Client: An arginine on a target loop meets an aspartate of my antibody Fv. The target is a PLD phosphodiesterase domain-containing protein from Aspergillus.

Target: MAYEEPSENTQGIIEKIRNIIKEEKAVIGQYQAGVGWEYSGEDISNETKALNKELDNDDFQVIKCNVLHLVNNGTIHNRTGHLLIIPLFGSANFGPDEPVLRYHHIIQTRTIYGQNLDLIIVALKKK

Starting design: VH: EVQLQESGAELVRPGTSVKMSCKAAGYDFTQYELGWVKQRPGHGLEWIGDIFPKVGDINYNEKFKGKATLTADTSSSTAYMQLSSLTSEDSALYYCARGGLGFIESLKYWGQGTLVTVSA VL: DIVMTQSPASLSASVGETVTITCRASENIRNVLTWYQQKQGKSPQLLVYNANELLEGVPSRFSGSGSGTQFSLKINSLQPEDFGSYYCQHYGYYTVTFGTGTKLEIK

Predicted structure:
């Protein structure tokens, strides 16, 4: 099942996360040279908790949510069979002529292409 | 810095059980999947399963269902694996391992391994 | 279940030679493939992800290639520190699968 559009509440939370990153208020957490880092800190954590609450519903449990910076391309592990990918900054794609949509549900492990990408990635498990 | 410290070697008899541990340090234990890998001479590496400690979600390799049981104690930042009904085929080096970043495909951080020897 | 088969199972080569290790997947796995090196008595170490992207700090004499069902790891100008075992790995939906392994011995 694909998510077509975020609710107004969800869209508001996404914009808050964008602003936290844009204003350099996020803490850089786990870091892997040449690959990227995780955004963390109280501001990010508060918004990801709110996002998880919006996304947890009768059909899906939120297992995991990260806000990531990818320096160059990344294969996004999909162990639950349902990932929600939300581009924040940068131009992300799955290959030629296949852009990552602003609210993109995938059922496979995919490689995301692009440089200096900021993404929210949510693992959902079907109930 | 991420550190994974496994429990010591085990010499055990067939038909018994063994429980080994993997103590994590240097990161938020609840936020990353922790996997277990078996290595026998001549058989390479085999993934056993992984656990996501925050919610207790577990994926097992079908071959190890009924053999391995994964648990985690978030208060001590320690993951456990129990192997039951031991046979000589369970004699192996067992690693715990974690990815480098959340969602990024790789096993970057590895424990030192727990050697299990099953001997009559 | 996806089966990952490596060849050769073992290989001896001299310093300065170029070697190629292959990994075959039983079904199309696109580029979702990782290579590890394991030196004697050590834990595995990550070399290549996404089939062809070297981890930072890995010598440029290593290169990965392939997609679909056929993948290769090539080591140019073999050095003494390159001996050990090499494993390919695929992350699937529910499982992680390692290849059968290749032991590289330096003559």
């Amino acid at each position: 099942m694909a998510y077509e559009e975020p609710s107004e509440n969800t869209q508001g939370i996404i914009e808050k996360i964008r602003n936290i990153i844009k204003e350099e208020k996020a803490v850089i957490g786990q870091y892997q040279a040449g690959v990227g880092w995780e955004y963390s800190g109280e501001d990010i954590s508060n918004e990801t908790k709110a996002l998880n609450k919006e996304l947890d519903n009768d059909d899906f449990q939120v297992i995991k949510c990260n806000v990531l910076h990818l320096v160059n391309n990344g294969t996004i592990h999909n162990r639950t069979g349902h990932l929600l990918i939300i581009p924040l900054f940068g131009s992300a794609n799955f290959g030629p002529d296949e852009p990552v949509l602003r609210y993109h549900h995938i059922i496979q492990t995919r490689t995301i292409y692009g440089q200096n990408l900021d993404l929210i990635i949510v693992a959902l498990k079907k109930k | 810095e991420v550190q994974l410290q496994e429990s010591g070697a085990e010499l055990v008899r067939p038909g018994t059980s063994v429980k080994m541990s993997c103590k994590a340090a240097g990161y938020d234990f609840t936020q990353y999947e922790l996997g277990w890998v078996k290595q026998r001479p001549g058989h390479g590496l085999e993934w056993i399963g992984d656990i996501f400690p925050k919610v207790g979600d577990i994926n097992y390799n079908e071959k190890f269902k009924g053999k391995a049981t994964l648990t985690a104690d978030t208060s001590s930042s320690t993951a456990y694996m129990q192997l039951s009904s031991l046979t000589s085929e369970d004699s192996a080096l067992y690693y715990c391992a974690r990815g480098g970043l959340g969602f990024i495909e790789s096993l970057k951080y590895w424990g030192q391994g727990t050697l299990v020897t099953v001997s009559a | 279940d996806i089966v990952m088969t490596q060849s050769p199972a073992s290989l001896s080569a001299s310093v300065g030679e170029t070697v190629t290790i292959t990994c075959r997947a039983s079904e199309n796995i696109r580029n979702v493939l990782t290579w590890y090196q394991q030196k004697q008595g050590k834990s595995p170490q990550l070399l290549v992800y996404n089939a062809n992207e070297l981890l930072e700090g890995v010598p440029s004499r290593f290169s990965g290639s392939g997609s679909g069902t056929q993948f290769s790891l090539k080591i140019n100008s073999l050095q003494p520190e390159d001996f050990g075992s090499y494993y390919c790995q695929h992350y699937g939906y529910y499982t992680v699968t390692f290849g059968t392994g290749t032991k590289l011995e330096i003559k």

Consultant: That is R79. Numbering is sequential along each chain; antibody residues carry VH or VL, and the rest are the target's. Every structure and binding verdict here is computed, not measured.

Client: VH F52 rests on I63 and K64, VL N50 hydrogen-bonds to T75, and VH E33 and VL V96 graze R79. How does VH E33D/F52W with VL N50H/V96Y alter the interaction?

Consultant: It is predicted to be greatly diminished, with no reliable pose. The larger rings may crowd the site, but no swap is isolated.

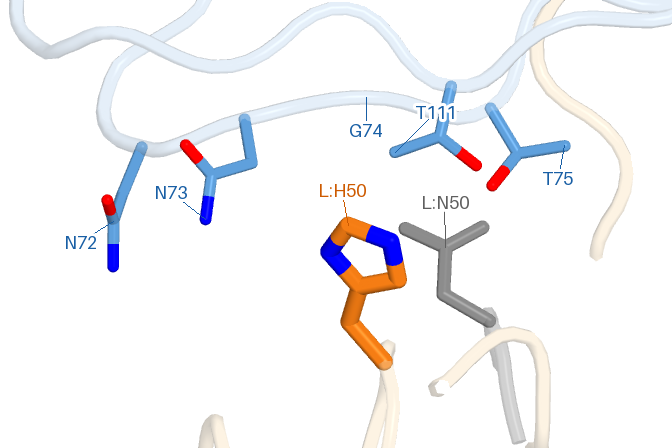
VL N50H near N73, T75 and T111, with the old side chain gray, the new orange and target residues blue. Only one of the repeated predictions is pictured each time, with dashes for its possible hydrogen bonds; some don't hold up in repeat predictions, and the text doesn't count them.

Client: VH D50 pairs with R79, VH Y27 and VH G100 brush Q30, and VH F103 nestles among I76, L83 and I121. What's the verdict on VH Y27W/D50I/G100N/F103Y?

Consultant: Unfavourable, with far weaker predicted binding. No trustworthy pose emerges, though isoleucine cannot keep the R79 salt bridge.

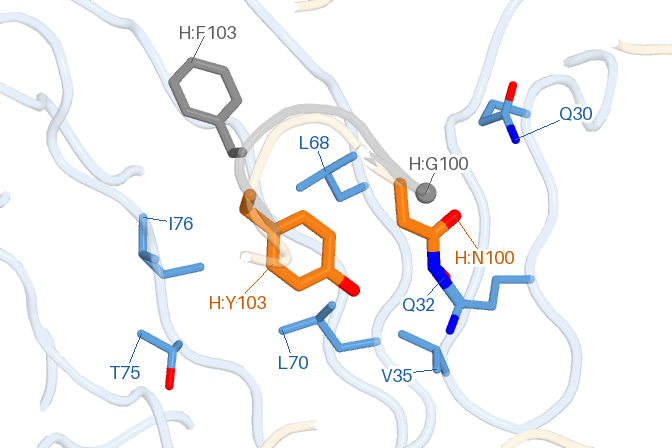
VH G100N/F103Y near Q30, Q32, L70 and I76.

Client: VH Y32 hydrogen-bonds to E38, VH K108 lies against Q32, and VL N31 bonds to T111 and Y113. What's VH Y32F/F103R/K108L with VL N31S likely to do?

Consultant: Likely little, so the start remains the working design. Those hydrogen bonds go, and VH R103 leaves the hydrophobic pocket for H77. New salt bridges from VH E33 and VH D57 to R79 may compensate.

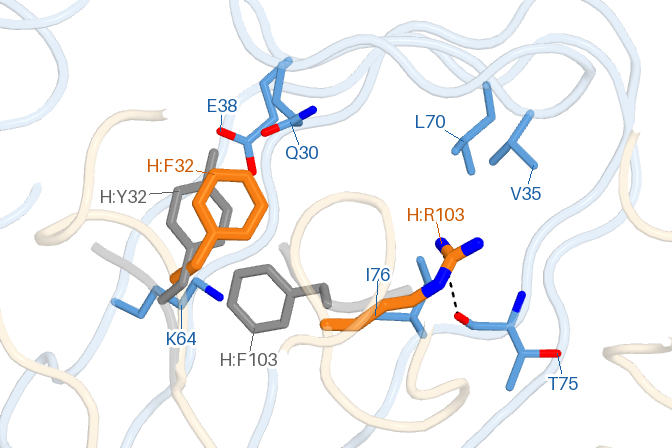
VH Y32F/F103R near Q30, E38, K64 and I76.

Client: VH D57 pairs with K125, and VL T95 skims R79. Is VH Y27R/D57N/F103M with VL T95V an upgrade or a downgrade?

Consultant: A large predicted downgrade, without a dependable pose. Losing the charge facing K125 could contribute.

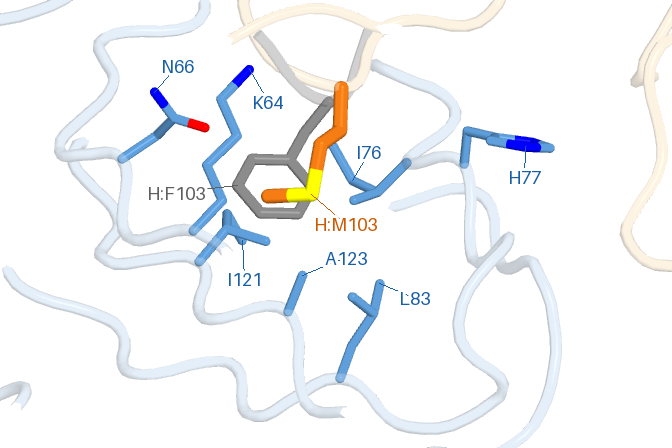
VH F103M near I76, L83, I121 and A123.

Client: VH L101 lies across Q30, Y31, Q32, G36 and W37. How does VH E33I/D57Q/L101F/F103Y alter the interaction?

Consultant: The computed interaction is much diminished and the placement uncertain. Removing acids near basic residues or enlarging closely packed side chains might be responsible.

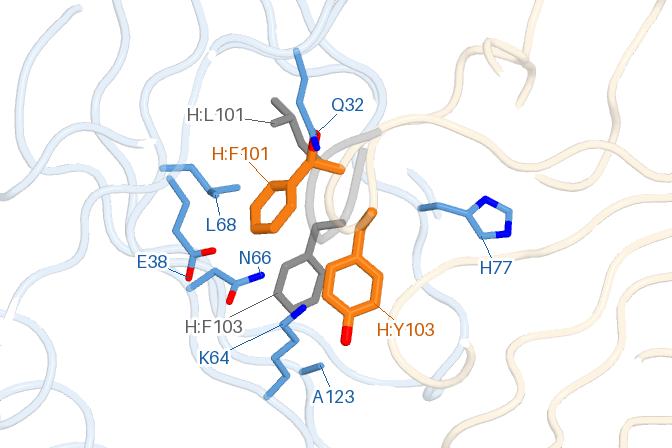
VH L101F/F103Y near Q32, E38, K64 and N66.

Client: VH R98 hydrogen-bonds to Q30, while VL Y94 just reaches R79. Your verdict on VH R98Q with VL Y94H?

Consultant: Unfavourable, with weaker modelled binding. VH Q98 only grazes Q30, and VL H94 has no lasting contact. VH L101 slips off Q30 and VH K108 off Q32, suggesting that this patch loosens.

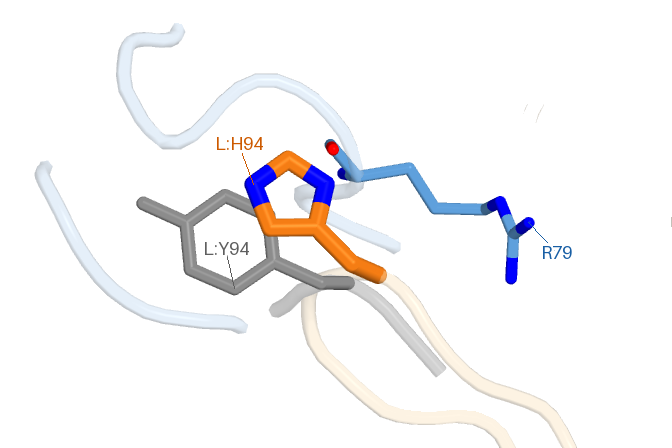
VL Y94H beside R79.

Client: What's VH D50Y/R98Y likely to do, replacing those partners of R79 and Q30?

Consultant: Likely diminish binding sharply; the prediction settles on no convincing pose. Tyrosine offers neither the aspartate's charge nor the arginine's flexible reach, which may explain it.

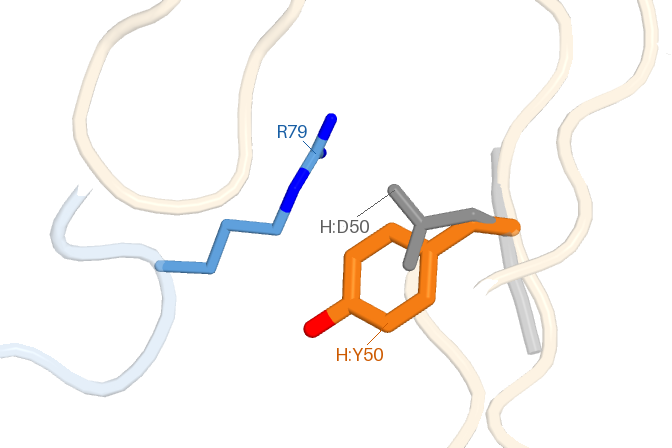
VH D50Y beside R79.

Client: VH E105 rests on T75, with a hydrogen bond between their backbones. Is VH L101S/E105N, which also replaces the leucine by W37, an upgrade or a downgrade?

Consultant: A steep predicted downgrade, with the pose unresolved. Serine probably cannot fill the leucine's space. The variant with phenylalanine there also fares badly, so shape may matter.

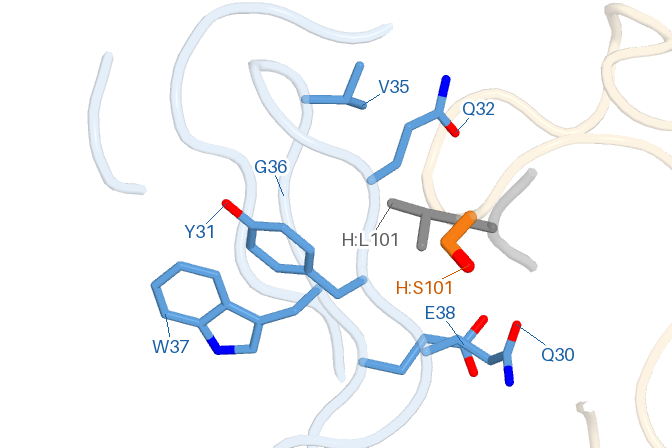
VH L101S, laid onto the earlier design's pose, near Q30, Y31, Q32 and W37.

Client: VL Y91 leans on H77, VL Y94 grazes R79, VH F52 covers I63 and K64, and VH G99 has no regular partner. How does VH F52Y/G99S with VL Y91A/Y94Q alter the interaction?

Consultant: It is predicted to be enhanced, making this the working design. VL Q94 lies against R79 and hydrogen-bonds to the backbones of N78 and R79, while VH Y52 keeps the old packing. VL A91 largely vacates H77, perhaps making room for VH E105, which now bonds to it. No single swap can take the credit.

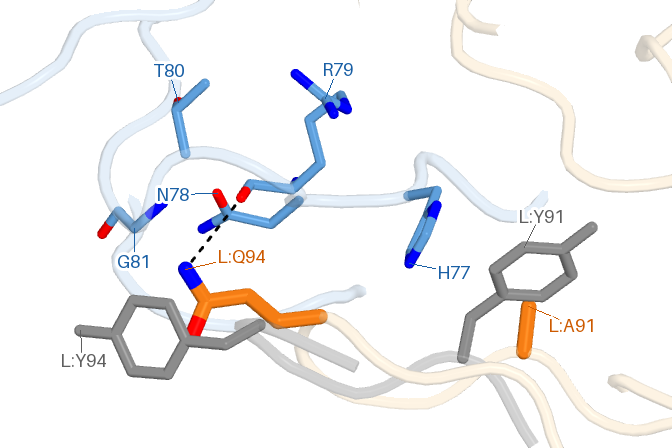
VL Y91A/Y94Q near H77, N78 and R79.

Client: VL V96 now brushes H77, and VL N52 makes no stable contact. What's the verdict on VL N52D/V96R?

Consultant: Favourable: predicted binding improves, and both swaps carry forward. VL R96 hydrogen-bonds to H77, plausibly through its longer reach, while VH E105 trades its H77 bond for the T75 backbone. VL D52 stays unengaged.

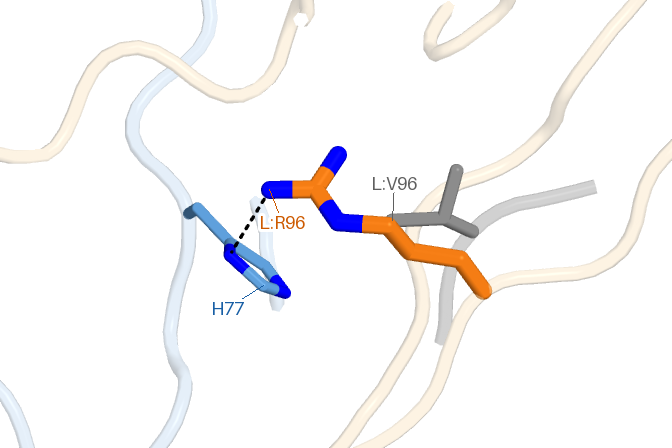
VL V96R beside H77.

Client: VL R30 presses against the similarly charged R110, and VH G100 skims Q30 and Q32. What's VH G100S with VL R30A likely to do?

Consultant: Likely nothing, and neither is kept. VH S100 gains packing and a backbone bond to Q32, but VL R96 loses its H77 bond. VL A30 sheds both repulsion and packing, so the effects may cancel.

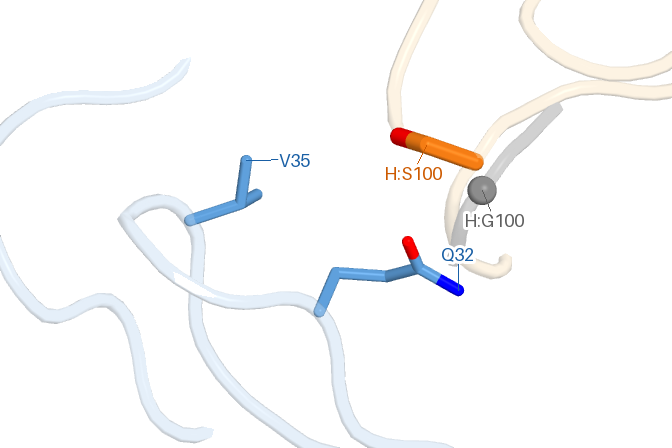
VH G100S near Q32 and V35.

Client: VL V32 sits against T75 and T109, VH Q31 grazes K64, and VH F103 occupies its pocket. Is VH Q31Y/G100S/F103Y with VL V32L an upgrade or a downgrade?

Consultant: A large computed downgrade, lacking a credible pose. Each variant with VH F103Y fares this way, hinting that the pocket dislikes its hydroxyl, though other swaps always accompany it.

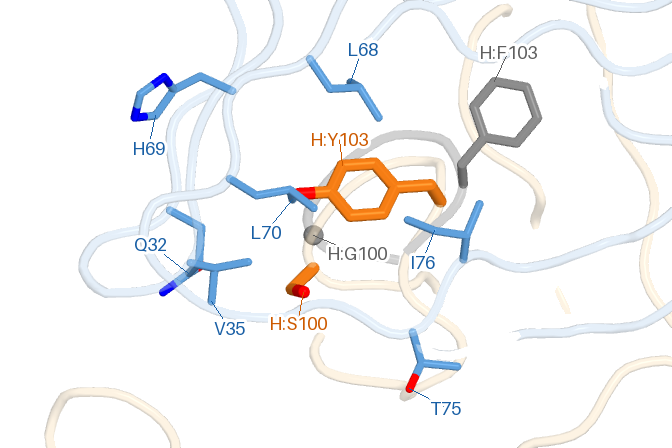
VH G100S/F103Y near Q32, V35, L70 and I76.

Client: VL N50 still bonds to T75, while VL Q94 now only brushes N78 and R79. How does VL N50Y/Q94S alter the interaction?

Consultant: It is predicted to be diminished. VL Y50 covers G74 and T75 and bonds to the T75 backbone, but VL S94 disengages. VH D57 and VH N59 lose hydrogen bonds to R79, suggesting a looser hold on that loop.

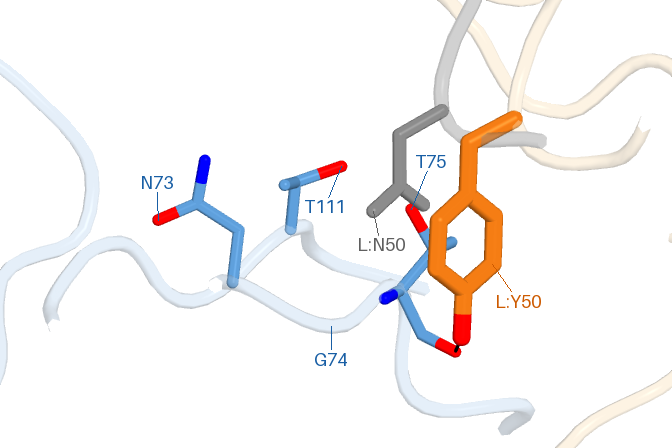
VL N50Y near G74 and T75.

Client: VH E105 contacts T75 and H77, and the VL G92 backbone bonds to H77. Your verdict on VH E105P with VL G92Y?

Consultant: Favourable: modelled binding improves, and both join the working design. Proline lacks an amide hydrogen and drops the T75 backbone bond, but keeps the packing. The backbones of VL A91 and VL Y92 bond to T109, and those of VL Y93 and VL Q94 to H77, although VL R96 loses its bond there. Both swaps restrict backbone freedom, which may steady the loops.

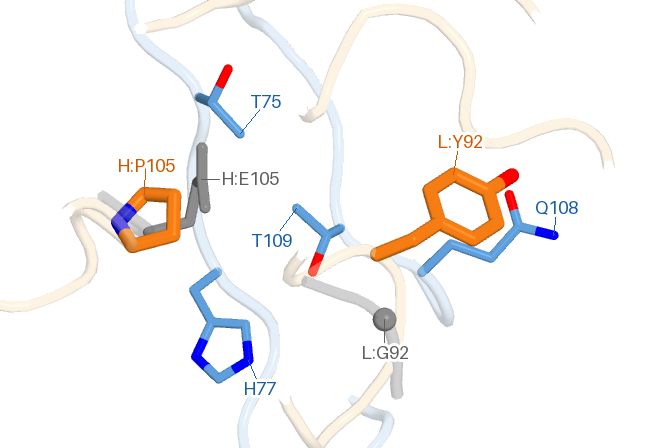
VH E105P and VL G92Y near T75, H77, Q108 and T109.

Client: VH I104 lightly touches V35, L70, T75 and I76, and VL R30 bonds to Q108 beside R110. What's VH I104L with VL R30E likely to do?

Consultant: Likely nothing, so the working design stands. VH L104 settles against V35, while VL E30 finds no steady partner despite the nearby positive charge. Gain and loss may balance.

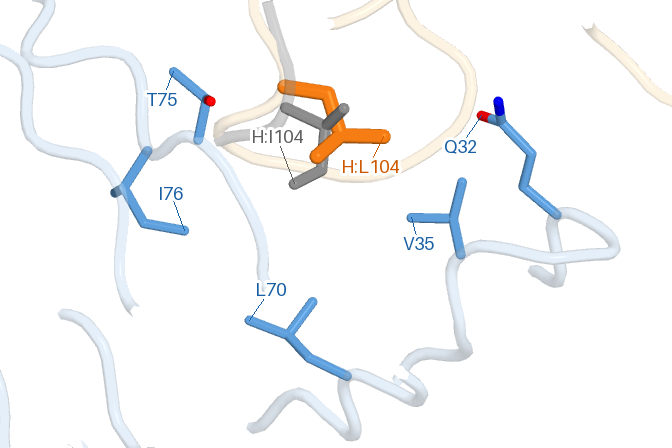
VH I104L near V35, L70, T75 and I76.

Client: Which design comes out best?

Consultant: The one with VH F52Y/G99S/E105P and VL N52D/Y91A/G92Y/Y94Q/V96R. It is predicted to bind far better than the start, with a confidently modelled interface.

Final design: VH: EVQLQESGAELVRPGTSVKMSCKAAGYDFTQYELGWVKQRPGHGLEWIGDIYPKVGDINYNEKFKGKATLTADTSSSTAYMQLSSLTSEDSALYYCARSGLGFIPSLKYWGQGTLVTVSA VL: DIVMTQSPASLSASVGETVTITCRASENIRNVLTWYQQKQGKSPQLLVYNADELLEGVPSRFSGSGSGTQFSLKINSLQPEDFGSYYCQHAYYQTRTFGTGTKLEIK

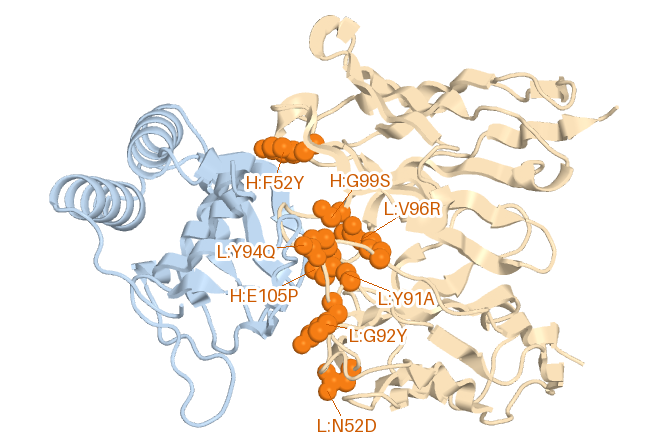
The final complex, target pale blue and binder pale orange, with side chains changed from the start as orange spheres.

Client: So what does this target want from a binder?

Consultant: The predictions favour acids at VH 33, 50 and 57 around R79, K64 and K125, with an aromatic ring at VH 52 over I63. Along Q30 to E38, they favour VH L101 for packing, and VH Y32 and VH R98 for hydrogen bonds. VH F103 suits the pocket by I76, L83 and I121, although one variant with arginine there holds level.

They also favour VH P105 against T75 and H77, backbone bonds from VL 91 to 94 onto T109 and H77, and glutamine at VL 94 beside R79. Removing the positive charge at VL 30 shows no net predicted benefit. They argue against stripping the acids, replacing VH R98 or VH L101, or putting tyrosine or methionine at VH 103, though each warning rests on combined swaps.